The binder covered a mostly helical patch on a DUF2622 domain-containing protein from Paraburkholderia, where small hydrophobic side chains lay among charged and polar ones. Every structure and binding effect described here was computed, not measured.

Target sequence: MSRFITRVELYGTPSRQDYDNLHAAMEVRGFARTIRGDNGTVYKLPTATYYGEGLLTPEQVRQQAANAAFSVWNSCAVFTCEAMDSSWSGLELA

Starting minibinder, 91 residues: NNEEEKQRALNKAMTEGLIKLYKMAKALKKKIKSASAEQRKQMKELIKEMKKLIKEGQEDIDNGEVSEEKLKEFQKKVDEIAEKFKKVAAQ

Modelled complex:
């Protein structure tokens, strides 16, 4: 079971509603806006940054995210990385 | 170019339906803990229908197979599920 971090950027002048629609479309496909720490505490990820797990390659995860993003907005960047480990600071509790 | 824009519009409309199904499924999952055994069975069956339709719609988007006809059929199924949801959630 591989772990993934995906970041989506909406180019141009997207509204708050466009980002809300993006988040919903991503959630439908199993992309979470939260991440769980080692002690079970759940944190909010930065804007348009998503956590996912699956038996998928990074390319497959990126394509899933791209399909969600482009169903909401027509000019997007999508970056997916497979995470061996993660570290963070400054995140708010979910 | 024009075909790409049409496909994006179809995908967008289908995605709106997928989001609606997802929200209804989440609402049922929250209610299932306090439901009777019979209500729980009805909710689980409806959630299963919702998940199946979500998967089918996502596959159509992924494969570029959302047509106007498929979208209309999908929207009709979403409306039918929404009616079932209203009955089950009103208990």
């Amino acid at each position: 079971m591989s772990r993934f971090i995906t970041r989506v950027e909406l180019y141009g002048t997207p509204s708050r509603q466009d980002y809300d629609n993006l988040h919903a479309a991503m959630e439908v496909r199993g992309f979470a806006r939260t991440i769980r720490g080692d002690n079970g505490t759940v944190y909010k990820l930065p804007t348009a940054t998503y956590y996912g797990e699956g038996l998928l390659t990074p390319e497959q995860v990126r394509q899933q995210a791209a399909n969600a993003a482009f169903s909401v907005w027509n000019s997007c960047a999508v970056f997916t990385c497979e995470a061996m480990d993660s570290s963070w600071s400054g995140l708010e509790l979910a | 170019n024009n075909e790409e824009e049409k496909q994006r519009a179809l995908n967008k409309a289908m995605t709106e339906g997928l989001i609606k199904l997802y929200k209804m499924a989440k609402a049922l999952k929250k209610k299932i803990k306090s439901a009777s055994a019979e209500q729980r069975k009805q909710m689980k069956e409806l959630i299963k229908e919702m998940k199946k339709l979500i998967k089918e719609g996502q596959e159509d988007i992924d494969n570029g197979e959302v047509s106007e006809e498929k979208l209309k059929e999908f929207q009709k199924k979403v409306d039918e599920i929404a009616e079932k949801f209203k009955k089950v959630a009103a208990q």

The binder's helix 1 lay against target A24, A25, E27, V28 and S71, while helix 2 reached V28, R29, Q64 and N67. Below, mutated residues belong to the binder and their partners to the target. Each trial modified the incumbent, the best design so far, and was compared with it.

## Trial 1

R8M, Y22W and D62E replaced an arginine grazing F70 and N74, a tyrosine against E27 and V28, and an aspartate that salt-bridged R29 and hydrogen-bonded Q64 and N67. Predicted affinity fell sharply. No reliable complex emerged, leaving the cause unclear.

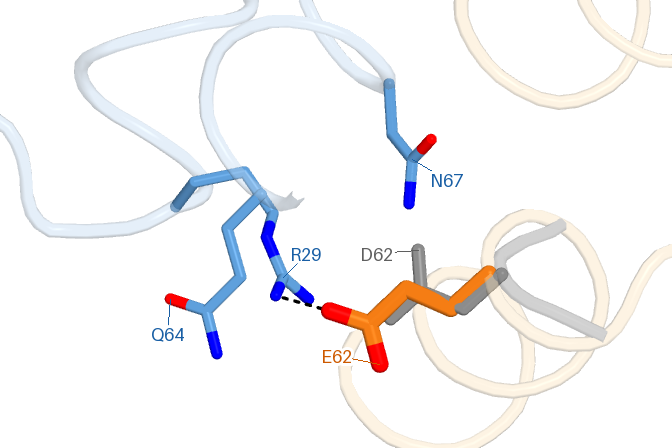
D62E beside target R29, Q64 and N67, with the old side chain gray, the new one orange and target residues blue. Only one of the repeated predictions is pictured each time, with dashes for its possible hydrogen bonds; the text goes by what most predictions agree on, which may be fewer bonds.

## Trial 2

T15I and I54A changed a threonine hydrogen-bonded to S71 and an isoleucine brushing V28. The pair came out far behind in the prediction, without a dependable pose. Isoleucine lacks threonine's hydroxyl, which may have mattered.

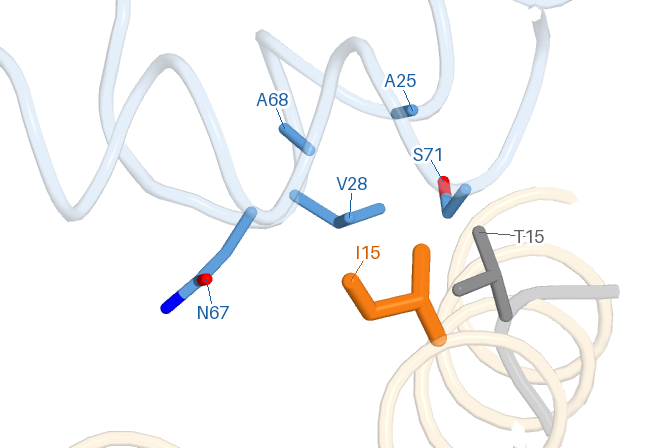
T15I near target A25, V28 and S71.

## Trial 3

Y22H shrank the ring against E27 and V28, while Q58I replaced a glutamine that touched R29 and hydrogen-bonded V28's backbone. Together they were predicted to boost binding greatly, and both were carried forward. H22 kept both partners and I58 kept R29. Elsewhere, binder T15 reached A25, I19 reached V28, and K26 salt-bridged E27. A closer fit of helix 1 may have outweighed the lost hydrogen bond.

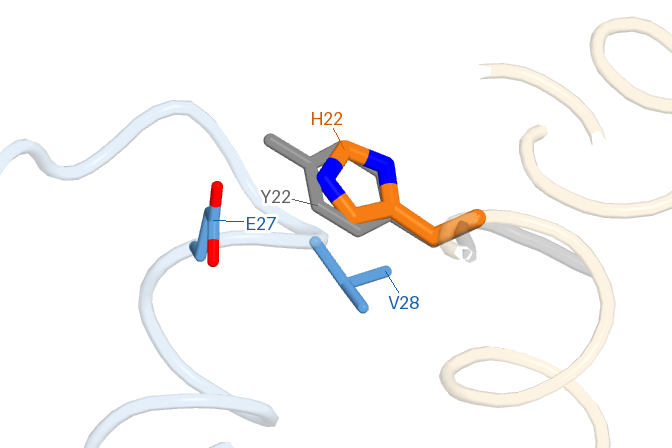
Y22H with target E27 and V28.

## Trial 4

T15N, L18Y and H22Y altered residues touching, respectively, A25 and S71, V28, and E27 and V28. Predicted affinity fell steeply. Y18 stayed on V28 and Y22 added an A24 contact and a hydrogen bond to E27, but N15 lost A25 and the S71 hydrogen bond. Being polar was apparently not enough at position 15, though the larger rings could share the blame.

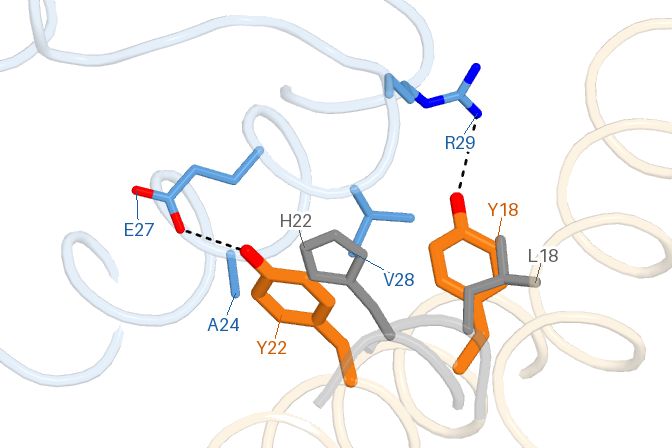
H22Y and L18Y near target A24, E27, V28 and R29.

## Trial 5

K12Q and D62F replaced a lysine resting on S71 and the aspartate bonded to R29 and N67. They were predicted to diminish binding severely, and no trustworthy pose resulted. Phenylalanine cannot form a salt bridge, a plausible cost.

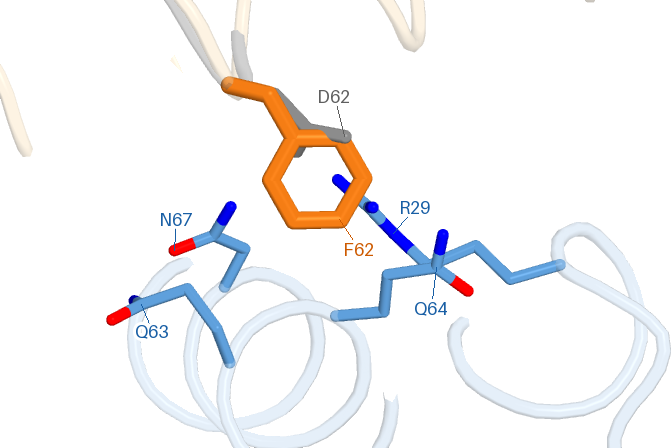
D62F, overlaid on the earlier design's pose, near target R29, Q64 and N67.

## Trial 6

K12R and L18F enlarged the residues against S71 and V28. This variant came out behind in the prediction. Both contacts survived and R12 hydrogen-bonded N74, but binder T15 lost A25, and I19 traded A25 and V28 for N21. The added bulk may have displaced helix 1.

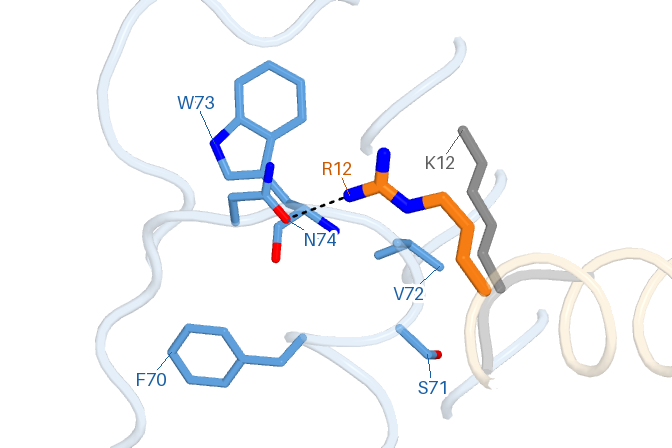
K12R beside target S71 and N74.

## Trial 7

I19P and I61F changed an isoleucine covering A24, A25 and V28 and another skimming R29. Predicted affinity fell heavily, and the binder could not be placed with confidence. Proline interrupts backbone hydrogen bonding and probably distorted helix 1.

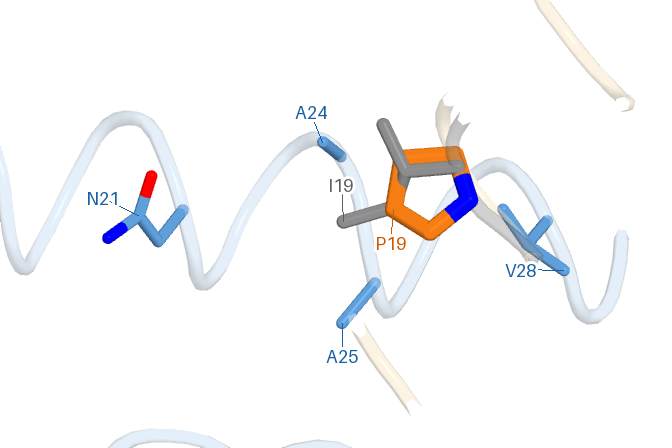
I19P, overlaid on the earlier design's pose, near target A24, A25 and V28.

## Trial 8

E16M and K29R changed binder residues with no lasting target contact, and L18M changed a leucine on V28. The trio came out ahead in the prediction and became the incumbent. M16 reached N21, M18 only grazed V28, and binder R29 stayed clear of the target. Binder T15 lost A25 and I19 lost V28. Methionine's flexible reach to N21 may have helped, but its share was not isolated.

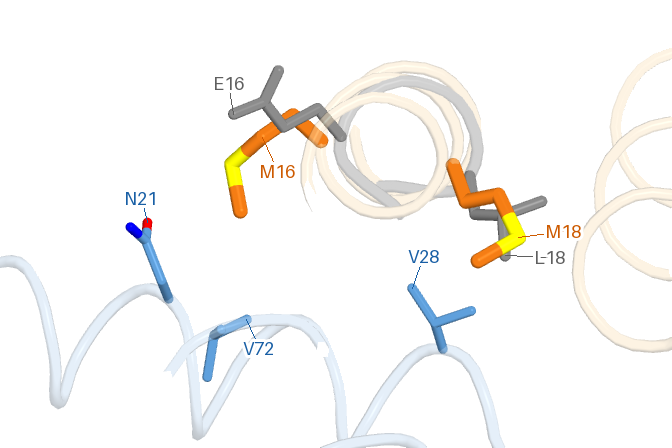
E16M and L18M with target N21, V28 and V72.

## Trial 9

I19P returned with K26S, replacing the isoleucine over A24 and A25 and the lysine paired with E27. These were predicted to diminish binding greatly. P19 touched A24 and V28, while short, neutral S26 lost E27. Helix strain and the missing salt bridge were both likely costs.

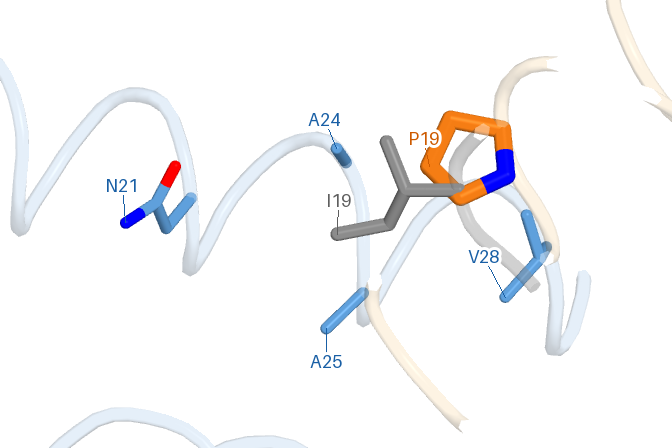
I19P near target N21, A24, A25 and V28.

## Trial 10

R8K and T15V replaced an arginine now resting on N74 and the threonine bonded to S71. Predicted affinity fell a long way. K8 had no regular partner, and V15 touched S71 without a hydrogen bond. Valine nearly matches threonine's shape, so the hydroxyl was a suspect, alongside the lost N74 contact.

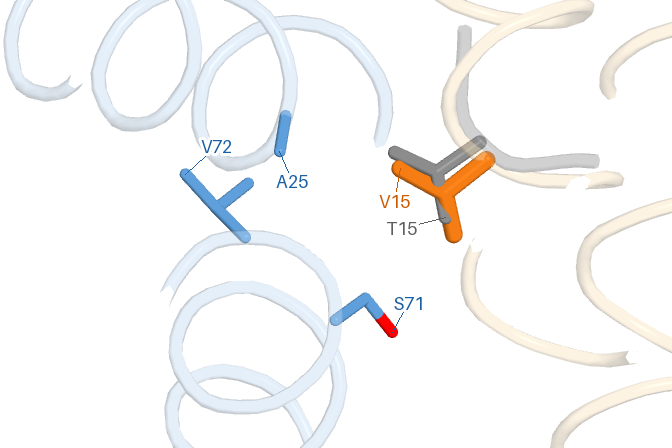
T15V with target A25, S71 and V72.

## Trial 11

T15V was paired with D62E, changing the partners of S71 and of R29, Q64 and N67. The design came out far behind in the prediction. E62 kept the R29 salt bridge, but the hydrogen bonds to all three other partners vanished, and binder M16 left N21. Preserving shape and charge apparently could not replace those bonds.

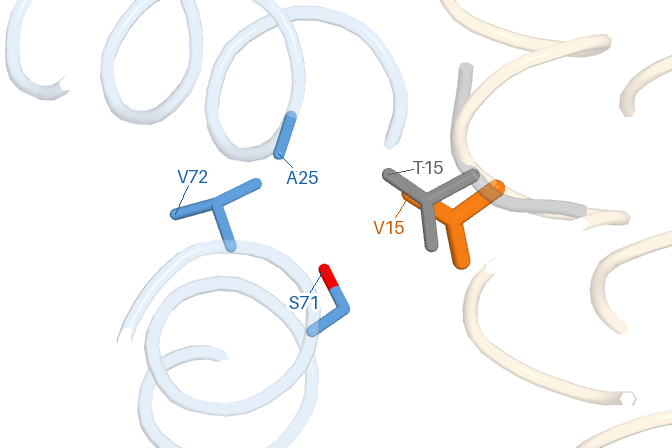
T15V beside target S71, with A25 and V72.

## Trial 12

N11I replaced an asparagine brushing S71, and D62S the aspartate bonded to R29, Q64 and N67. Predicted affinity fell markedly. I11 skimmed R29, N67 and S71, while S62 merely grazed Q64 and N67. Binder T15 switched its hydrogen bond from S71 to R29, suggesting that losing the salt bridge unsettled neighboring contacts.

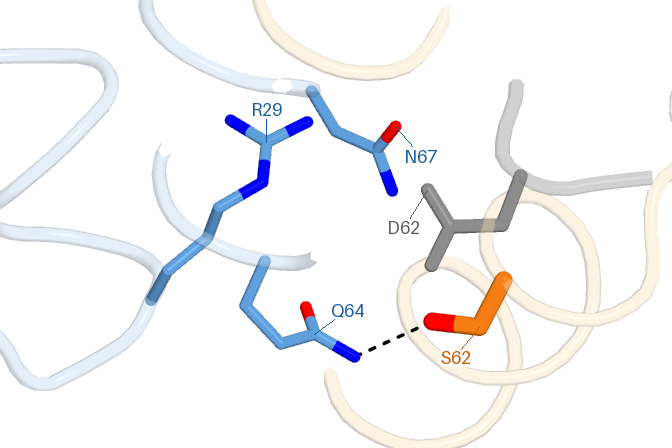
D62S near target R29, Q64 and N67.

## Trial 13

T15H, M16L and D62E changed the residues meeting S71, N21 and the R29 region, respectively. They were predicted to diminish binding drastically. With no credible pose, crowding by histidine at position 15 remained only a guess.

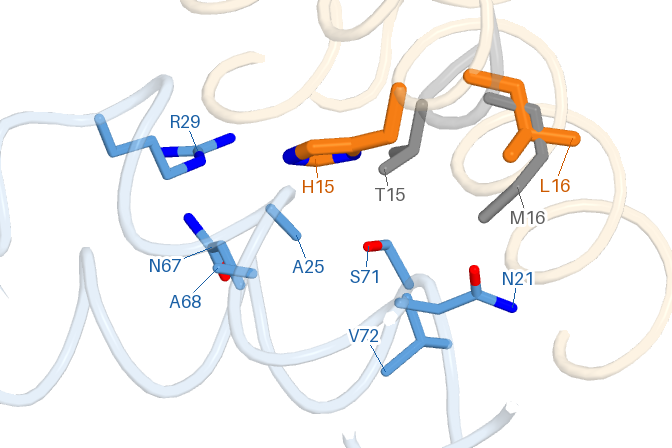
T15H and M16L near target N21, A25 and S71.

## Trial 14

R8A, K12V and K26M removed positive side chains that met N74, S71 and E27, respectively. The result came out far behind in the prediction. A8 grazed S71, V12 moved to V72, M26 only brushed E27, and binder I19 lost A25. These hydrophobic replacements probably lacked the needed reach or charge.

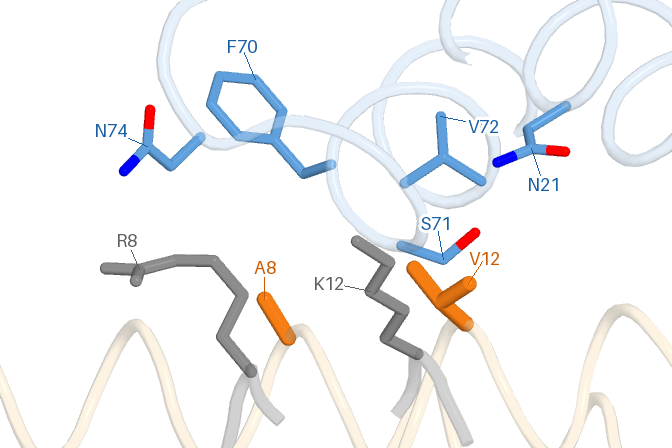
K12V and R8A near target S71, V72 and N74.

## Trial 15

I19V, K26Q and I61D altered the cover over A24 and A25, the E27 salt bridge and a faint R29 contact. Predicted affinity fell substantially. V19 retained only A24, Q26 hydrogen-bonded E27, and D61 salt-bridged R29. The new ion pair seemingly could not offset thinner packing and the loss of the old one.

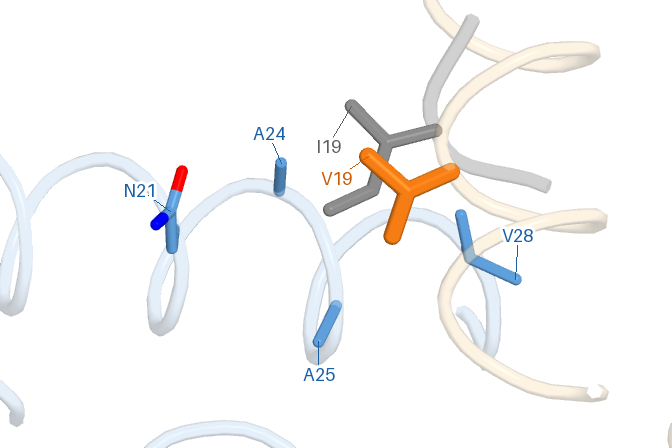
I19V with target A24 and A25.

## Trial 16

M16Q and K26L replaced the partners of N21 and E27. The pair was predicted to diminish binding. Q16 held no consistent contact and L26 hardly reached E27, so either loss could have been responsible.

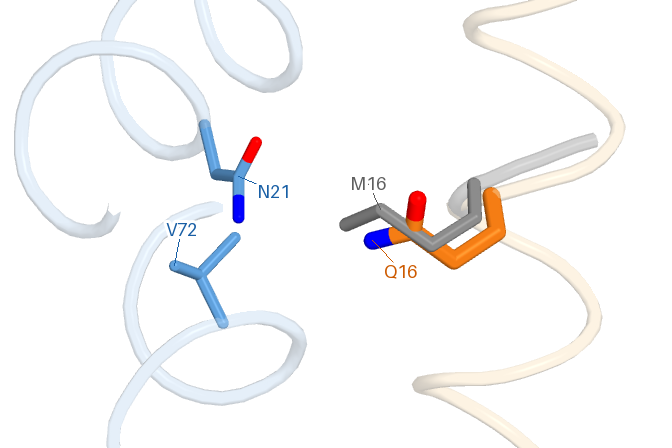
M16Q near target N21 and V72.

## Trial 17

A13G changed an alanine with no stable target contact, and I54M the isoleucine brushing V28. Predicted affinity rose, and both mutations were kept. G13 stayed clear of the target, but M54 settled against V28, as did binder M18 and I58, while I19 gained N21. Fuller burial of that valine was the likeliest reason, although glycine may have contributed.

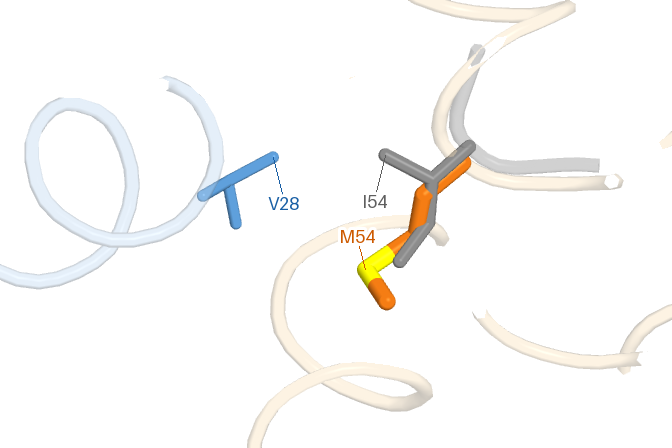
I54M beside target V28.

## Trial 18

K26R, M54N and I58A changed the E27 partner and two residues covering V28, with I58 also touching R29. They came out behind in the prediction. R26 preserved the salt bridge, but N54 only skimmed V28 and A58 only R29, pointing to lost hydrophobic cover.

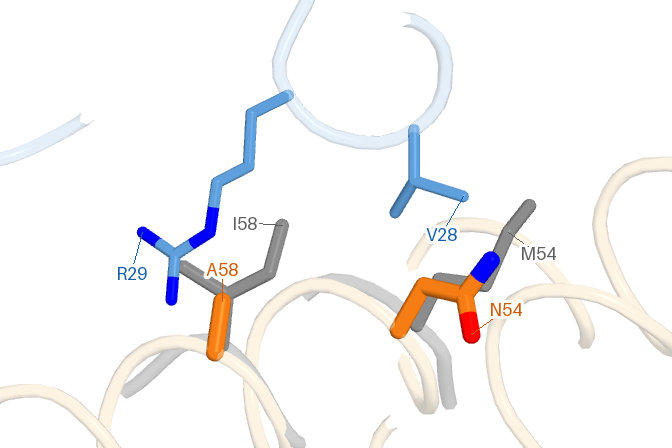
I58A and M54N with target V28 and R29.

## Trial 19

T15V, M18A and I58E replaced the S71 partner and two residues on V28. Predicted affinity fell sharply. V15 lacked the hydrogen bond, A18 scarcely reached V28, E58 kept only R29, and binder M54 also left V28. Exposing the valine probably compounded the missing hydroxyl.

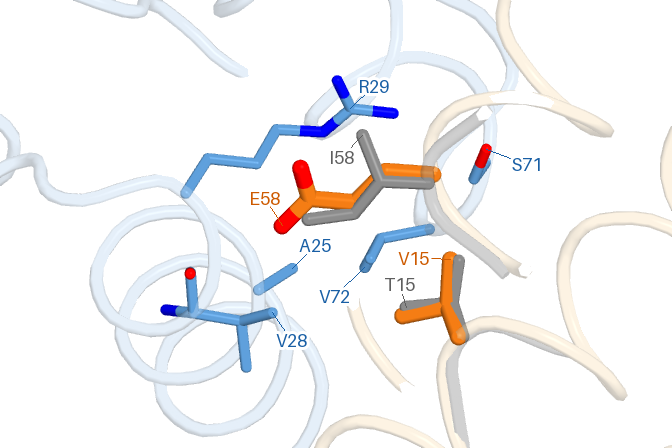
T15V and I58E near target V28, R29 and S71.

## What the target wants

The best design came from trial 17 and finished far ahead of the start in the prediction. It carried A13G, E16M, L18M, Y22H, K29R, I54M and Q58I.

Final sequence: NNEEEKQRALNKGMTMGMIKLHKMAKALRKKIKSASAEQRKQMKELIKEMKKLMKEGIEDIDNGEVSEEKLKEFQKKVDEIAEKFKKVAAQ

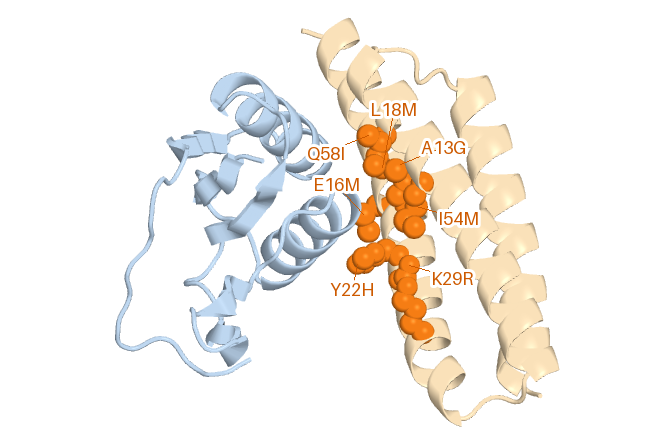
The final complex, with the target pale blue, the binder pale orange and side chains differing from the start as orange spheres.

The predictions favored hydrophobic cover around target V28, supplied by binder M18, M54 and I58, with a compact H22 also hydrogen-bonding E27. Binder I19 covered target N21, A24 and A25, M16 added to the N21 contact, and R8 rested on N74.

Around that core, they favored three polar anchors on the binder: T15's hydroxyl for target S71, a positive charge at 26 for E27, and the short carboxylate of D62 for R29 and N67. Every variant replacing T15 or D62 came out far behind in the prediction, even with valine or glutamate.

Mutations always came in groups, so individual preferences remain inferences. With that caveat, the predictions argued against proline or valine at 19, aromatic rings at 18, larger rings at 22, neutral residues at 26, and small or polar residues at 54 and 58.